Interviewer: What surface of the target does the binder cover?

Designer: A mostly helical patch on a bacterial thiamine-binding protein domain-containing protein, where small nonpolar side chains lie among charged and polar ones. The binder is a nanobody. All structures and effects on binding here are computed predictions, not measurements.

Interviewer: The target sequence is: MIAQLSVYPIGEGTSLGRFVRKGVAVIEQSGYKYEVGGMSTAVEVPDLDALFDLVKAVHAAHLGEGAKRVVVDLKIDDRRDKNATIESKKTSVGAGPRARPE

The starting nanobody, numbered sequentially rather than by an antibody scheme, is: EVQLVESGGGLVQAGGSLRLSCAASGFTENFFGTDWYRQAPGKQRVVVASIYRRGLIYYSNSVKGRFTISRDNAKNTVYLQMNSLKPEDTAVYYCAALAKDSSPSFRTYWGQGTQVTVSS

The two are predicted to dock like this:
């Protein structure tokens, strides 16, 4: 299962680095494969329960950083077809040793 | 329930040192790490250092090279060694931890704070 996750505060001005840093740190500590993009973070998770635990943690991290209004955007791609599309997706994202999820 | 207790604050002259402690109890299974924040009068609370469960460490630019964060897992305690203190470091210092309690919710737990005052 792949998800695109974007969590951000409203009303915190233009300096959002502390929120991004904490959110990425929470995702790193989960041990799931992830890739930080410009607008969102892609995460590979085993199921919806794992995904929503991670979402709750990132949301709580924003509240802990002082956010008083938090927006969560979540897109879930639950591909369960067993054709080569699952395996062929891995070959389109090249990576060296210790690379983040492709 | 997770409880955090700070200690080690006080009054010190500029250029001096203090060591803060954050003692944690009631750990949950999903303890992600410990942050040190500070809040100067009339300002927002900001992070100054973090140590994550997997060992990654972060310092803000304002304290990098002067402060050292460390952890003693046997004592469930996180330390902040503050060297070369400046009047600008004057603040209430808080430790915080993001953890999952016995309910299926994540929460940031905060200590009560310890005052650090750096005189010129």
């Amino acid at each position: 299962m792949i998800a695109q996750l974007s969590v951000y505060p409203i009303g915190e001005g233009t300096s959002l680095g502390r929120f991004v840093r904490k959110g990425v740190a929470v995702i790193e500590q989960s041990g799931y494969k992830y890739e930080v993009g410009g607008m969102s973070t892609a995460v590979e998770v085993p199921d919806l329960d794992a995904l929503f635990d991670l979402v709750k943690a990132v949301h709580a991290a924003h509240l802990g950083e002082g956010a008083k209004r938090v927006v969560v955007d979540l897109k879930i791609d639950d591909r369960r077809d067993k054709n080569a599309t699952i395996e062929s997706k891995k070959t389109s994202v090249g990576a060296g040793p210790r690379a983040r999820p492709e | 329930e997770v409880q955090l207790v700070e200690s080690g604050g006080g009054l010190v002259q500029a250029g001096g040192s203090l060591r803060l402690s954050c003692a944690a109890s009631g750990f949950t299974e999903n303890f992600f790490g410990t942050d040190w924040y500070r809040q100067a009068p009339g300002k927002q609370r900001v992070v100054v250092a973090s140590i994550y469960r997997r060992g990654l460490i972060y310092y803000s630019n304002s304290v990098k090279g002067r402060f050292t964060i460390s952890r003693d897992n046997a004592k469930n305690t996180v330390y902040l060694q503050m060297n070369s203190l400046k009047p600008e470091d004057t603040a209430v210092y808080y430790c915080a931890a993001l953890a999952k309690d016995s309910s299926p919710s994540f929460r940031t737990y905060w200590g009560q704070g310890t005052q650090v005052t750096v005189s010129s």

Were the binder to carry F to V at position 106, in CDR3, how would it fare?

Designer: F106 rests against the target's D53, K56 and A57. The variant likely binds worse than the start. It has no reliable predicted placement, so I can only infer that valine is too short to cover the same surface.

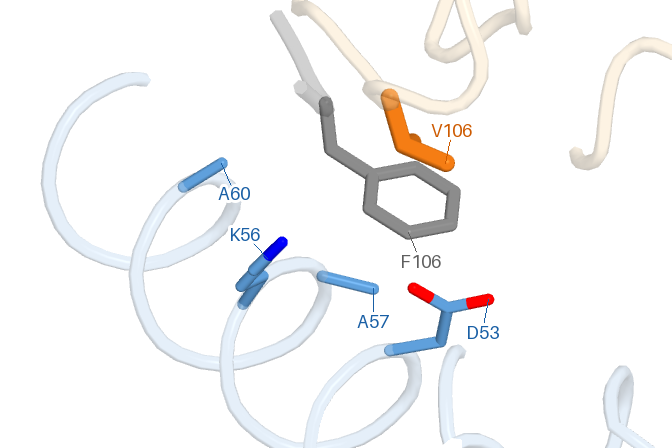
F to V at position 106, overlaid on the earlier pose, with the old side chain gray, the new one orange and target D53, K56, A57 and A60 blue. Here and below, any dashes link polar atoms that lie close in one sampled model; only those that persist from model to model count as bonds in the text.

Interviewer: Is the variant with F to N at position 106 a poorer binder than the start?

Designer: It replaces the same ring over target D53, K56 and A57, and yes, it is predicted to be poorer. No dependable binding arrangement emerges. A small polar amide probably cannot stand in for a broad aromatic face.

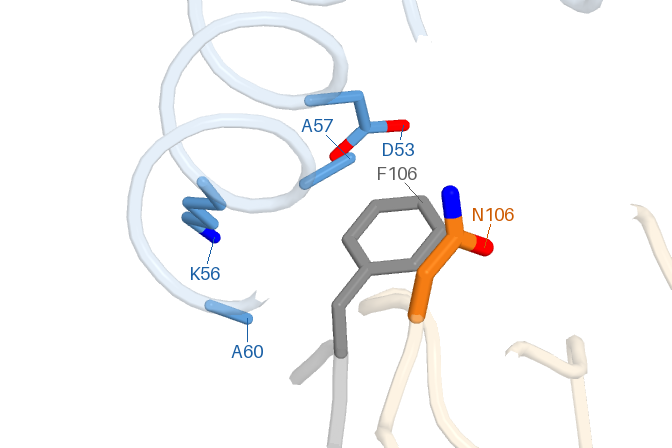
F to N at position 106, overlaid on the earlier pose, with target D53, K56, A57 and A60.

Interviewer: Does F to Y at position 106 improve the fit to that patch?

Designer: Yes, predicted binding improves, and this becomes the running best. Y106 keeps the packing and adds a hydrogen bond to target D53, while binder L98 gains contact with target A61. The ring seems to preserve the fit while bringing a hydroxyl within reach of the carboxylate.

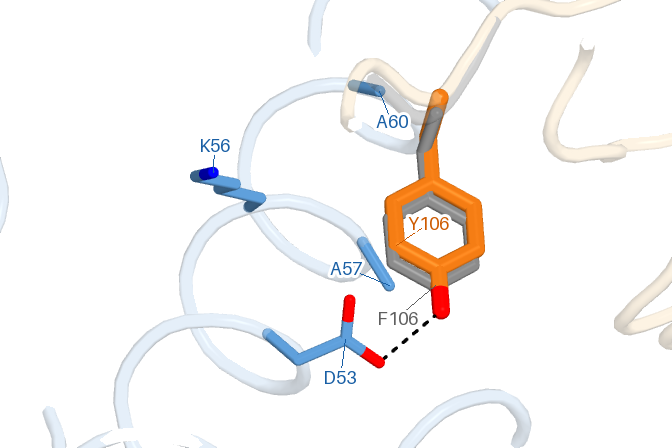
F to Y at position 106, with target D53, K56, A57 and A60.

Interviewer: With Y106 carried forward, how would F to G at position 32 fare?

Designer: F32, in CDR1, lies against target V26, Q29 and A57. The variant is likely far worse than the running best, and its position on the target is uncertain. Removing the side chain presumably leaves a gap over V26 and may loosen the loop.

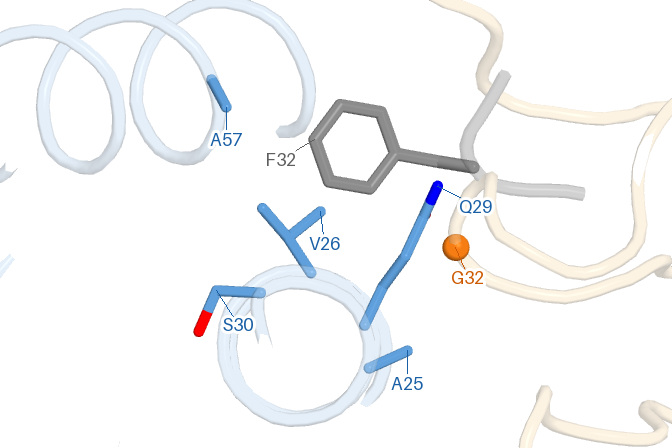
F to G at position 32, with target A25, V26, Q29, S30 and A57.

Interviewer: Does R to I at position 54 make a poorer binder?

Designer: R54, in CDR2, touches target Q29 and shares a backbone hydrogen bond with it. Yes, the prediction is far poorer, with no trustworthy pose. A branched, nonpolar side chain may suit this polar edge of the site less than a long, flexible, charged one.

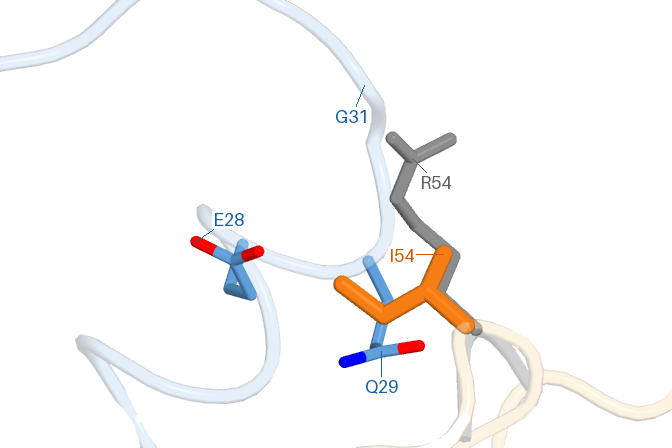
R to I at position 54, overlaid on the earlier pose, with target E28, Q29 and G31.

Interviewer: Does Y to A at position 52 improve complementarity?

Designer: Y52, also in CDR2, covers target A25 and Q29. No, modelled binding worsens greatly, and the binder cannot be placed with confidence. A small target residue such as A25 leaves room for a ring to lie against the helix, and a methyl group probably cannot fill that space.

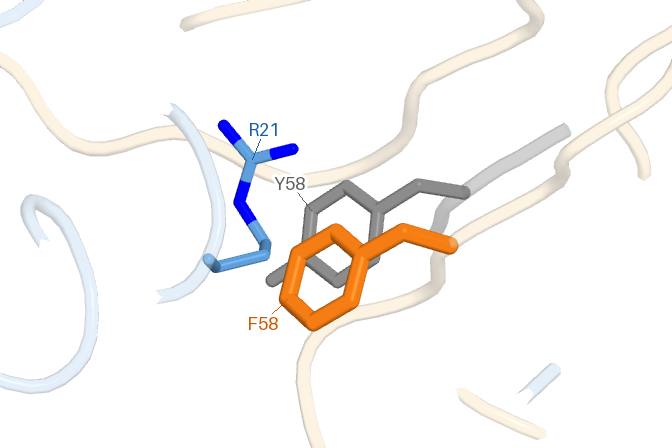
Y to A at position 52, overlaid on the earlier pose, with target A25 and Q29.

Interviewer: How would Y to F at position 58 compare with the running best?

Designer: Y58, in CDR2, leans on target R21. The variant is likely on par, so Y58 stays. Phenylalanine makes the same contact, which suggests that the hydroxyl adds little here.

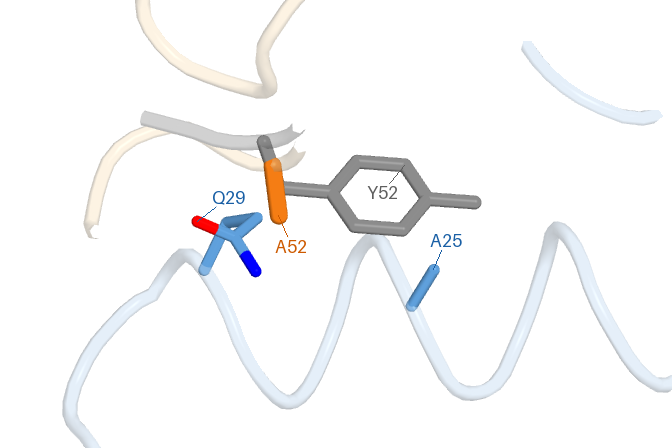
Y to F at position 58, with target R21.

Interviewer: Is the variant with P to G at position 104 a poorer binder?

Designer: P104, in CDR3, only grazes target K56. No, it is predicted to be better, and becomes the running best. G104 also just brushes K56, so the local contact does not explain the gain. Elsewhere, binder R54 acquires a salt bridge to target E28 and a hydrogen bond to its backbone. Releasing proline's constraint may let the binder settle differently.

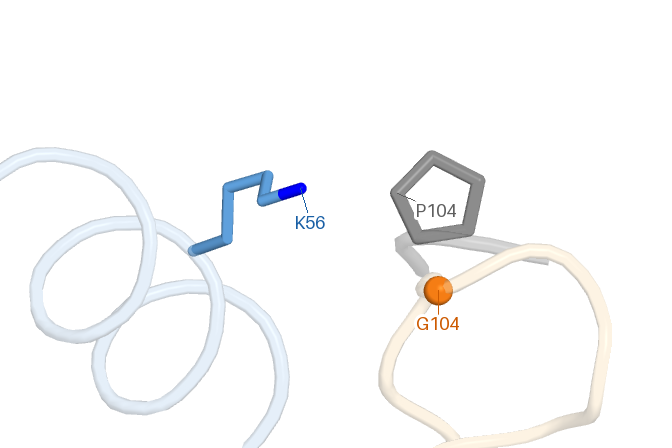
P to G at position 104, with target K56.

Interviewer: With G104 in place, does Y to S at position 106 improve the interface?

Designer: Y106 hydrogen-bonds to target D53 and lies across D53, K56 and A57. No, computed binding worsens sharply, leaving no convincing pose. Serine has a hydroxyl too, but it apparently needs the ring's reach and packing surface to be useful.

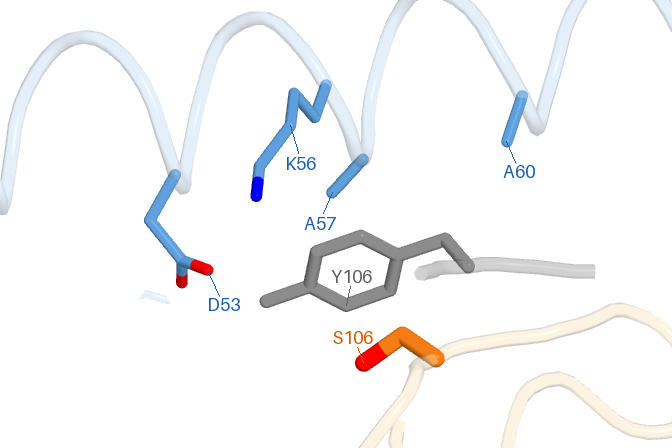
Y to S at position 106, overlaid on the earlier pose, with target D53, K56, A57 and A60.

Interviewer: Were the binder to carry Y to Q at position 106, how would it fare?

Designer: Against tyrosine, with that same packing and hydrogen bond, likely far worse. Q106 finds no lasting contact, the binder shifts, and its R54 loses the bonds to target E28 and Q29. Length and hydrogen-bonding ability seem insufficient without a flat, rigid ring.

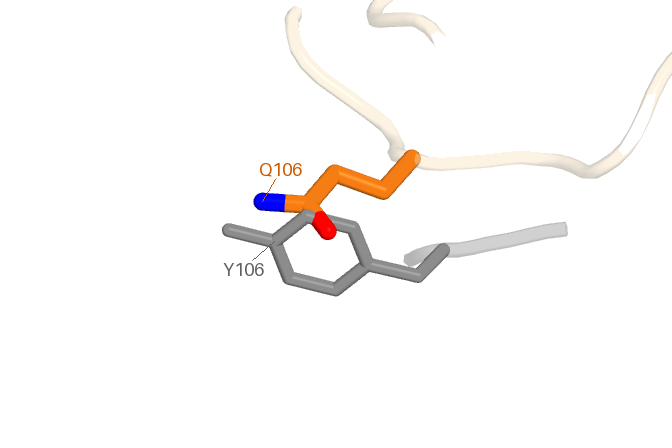
Y to Q at position 106, with the old binder overlaid on the new pose and no target residue near enough to draw.

Interviewer: Does L to I at position 98 give a poorer binder?

Designer: L98, in CDR3, sits against target A60 and A61. Yes, it is predicted to be far poorer, with no reliable placement. Isoleucine is the same size but branches nearer the backbone, so the fit against these alanines probably depends on shape as well as hydrophobicity.

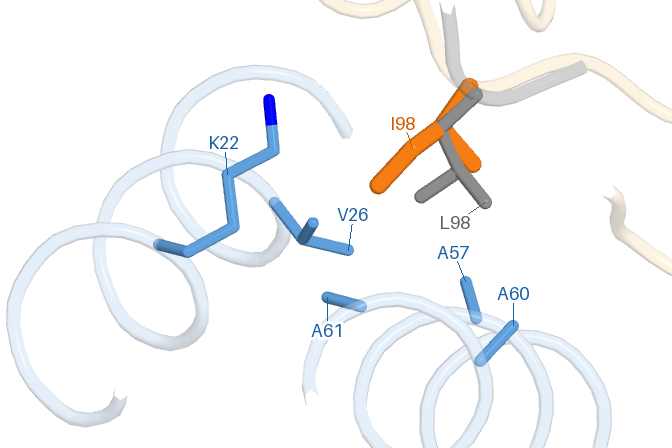
L to I at position 98, with target K22, V26, A57, A60 and A61.

Interviewer: Does K to E at position 100 improve complementarity?

Designer: K100, in CDR3, forms a salt bridge with target D53. No, predicted binding worsens. E100 puts a negative charge beside that aspartate, presumably turning attraction into repulsion. Binder V47 gains contact with target R21, but this does not make up the loss.

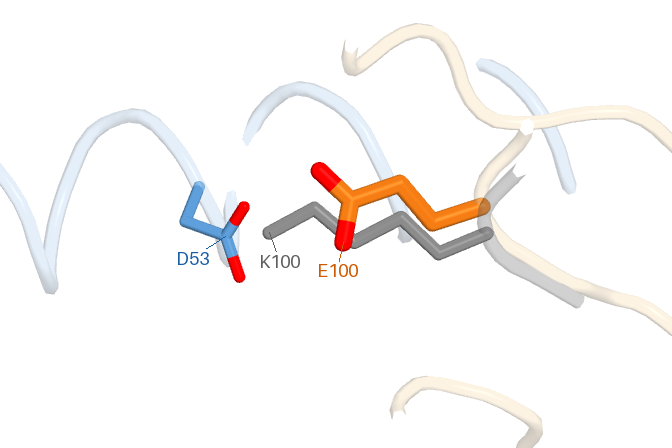
K to E at position 100, with target D53.

Interviewer: And how would K to P at position 100 fare?

Designer: This replaces the same lysine paired with target D53, and is likely far worse than the running best. The pose becomes uncertain. Proline cannot form the salt bridge, and its restricted backbone may also distort CDR3.

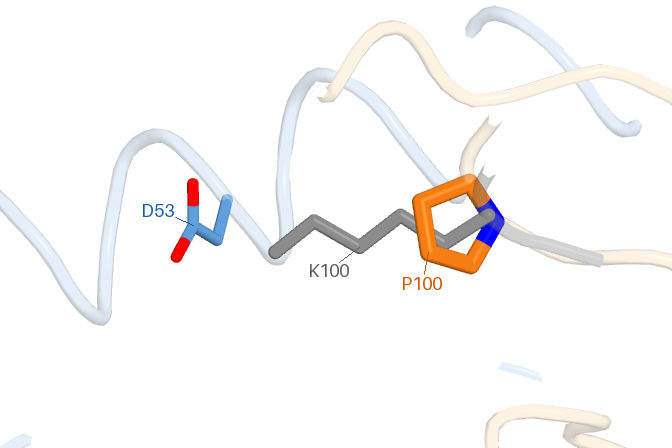
K to P at position 100, with target D53.

Interviewer: Is the variant with F to Y at position 32 a poorer binder?

Designer: F32 still touches target V26, Q29 and A57. No, it is predicted to be equivalent, and the running best is unchanged. Y32 meets the same residues with no new hydrogen bond to the target, so its hydroxyl seems merely tolerated.

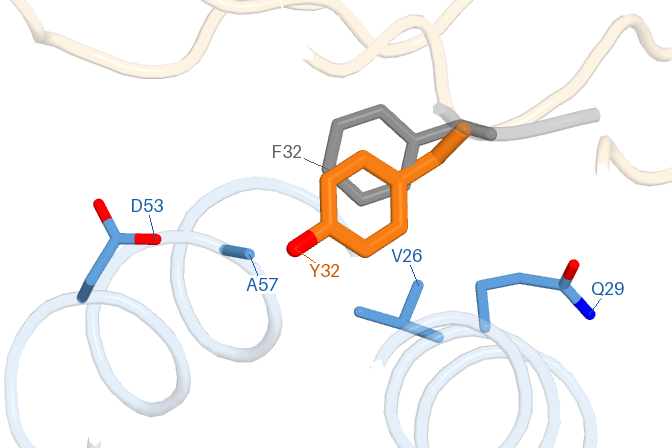
F to Y at position 32, with target V26, Q29, D53 and A57.

Interviewer: Does F to V at position 32 improve on the ring's fit to those residues?

Designer: Yes, modelled binding improves, and V32 joins the running best. It stays against target V26 and Q29 but no longer reaches A57, and binder R54 loses its bonds to target E28. These contacts do not explain the gain. Perhaps a compact nonpolar side chain supplies the packing glycine lacks while fitting more easily than a ring.

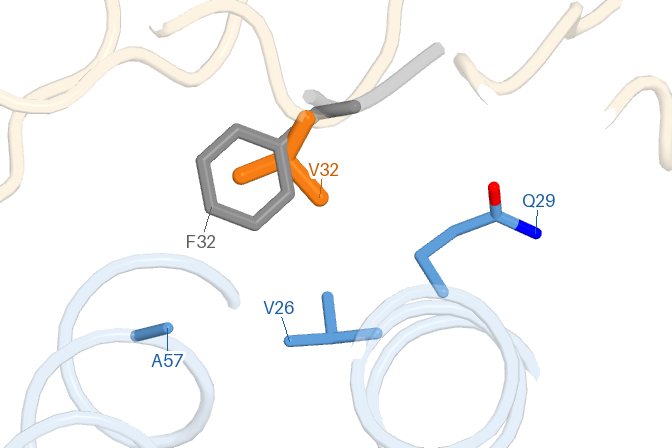
F to V at position 32, with target V26, Q29 and A57.

Interviewer: On that background, how would R to E at position 107 fare?

Designer: R107, in CDR3, has only a glancing contact with target A60. The variant is likely on par and is not kept. E107 has no consistent target partner, while framework residue Y37 gains a hydrogen bond to target K22. Position 107 seems too peripheral for its charge to matter much.

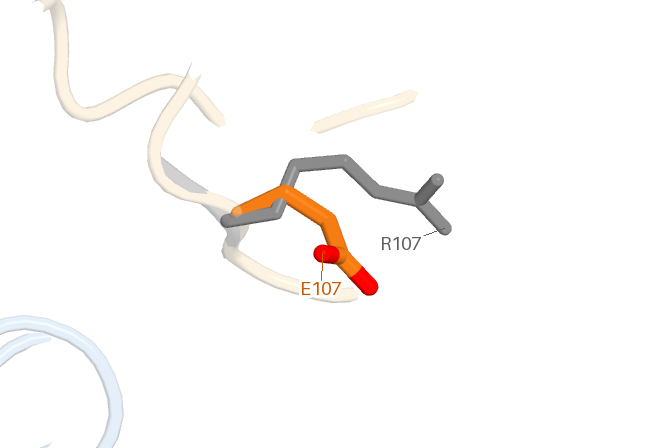
R to E at position 107, with no target residue near enough to draw.

Interviewer: Does D to E at position 35 make a poorer binder?

Designer: D35, in CDR1, forms a salt bridge with target K22. No, expected binding is equivalent, so D35 stays. E35 keeps the bridge but comes near the like charge of target E65. Binder Y37 gains a hydrogen bond to K22 and loses its packing against E65. These changes may roughly cancel.

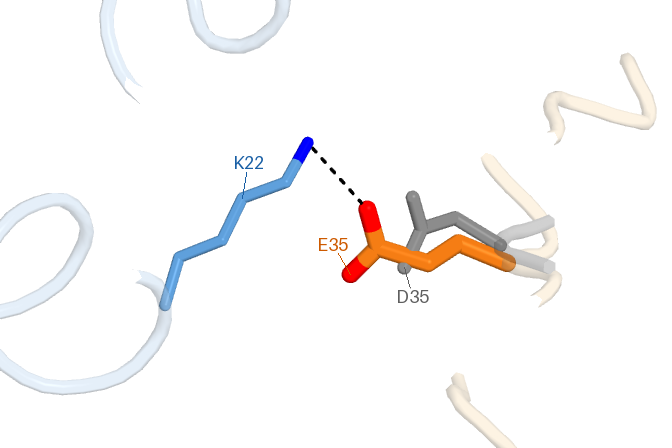
D to E at position 35, with target K22.

Interviewer: Which design is best overall?

Designer: The one combining three substitutions: F to V at position 32, P to G at position 104 and F to Y at position 106. It is predicted to bind far better than the start, with moderate confidence in the modelled interface.

Its sequence is: EVQLVESGGGLVQAGGSLRLSCAASGFTENFVGTDWYRQAPGKQRVVVASIYRRGLIYYSNSVKGRFTISRDNAKNTVYLQMNSLKPEDTAVYYCAALAKDSSGSYRTYWGQGTQVTVSS

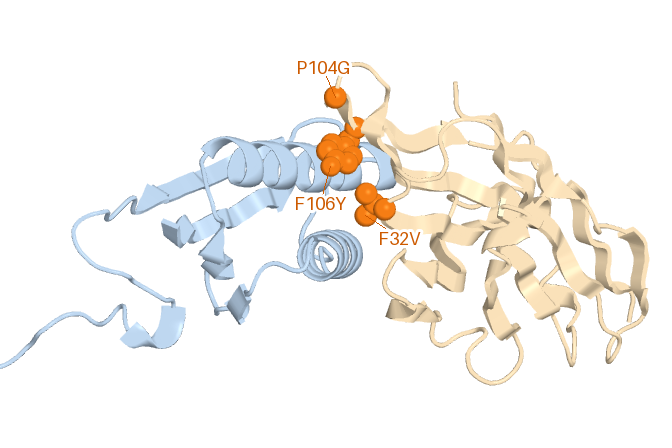
The final complex, with the target pale blue, the binder pale orange and the side chains that differ from the start as orange spheres.

Interviewer: So what does this target want from a binder?

Designer: The predictions favor close packing on its helices, supported by matching charges. In CDR3, that means an aromatic ring at 106, preferably tyrosine bonded to target D53, a lysine at 100 paired with the same aspartate, and leucine at 98 against target A60 and A61. Glycine is preferred to proline at 104.

Around target A25, V26 and Q29, they favor keeping binder Y52 and R54, with a compact nonpolar side chain such as valine at 32. There is more latitude elsewhere: either acid at 35 pairs with target K22, tyrosine or phenylalanine at 58 rests on target R21, and 107 tolerates a charge reversal.

They argue against small or polar nonaromatic replacements at 106, glycine at 32, alanine at 52, isoleucine at 54 or 98, and glutamate or proline at 100.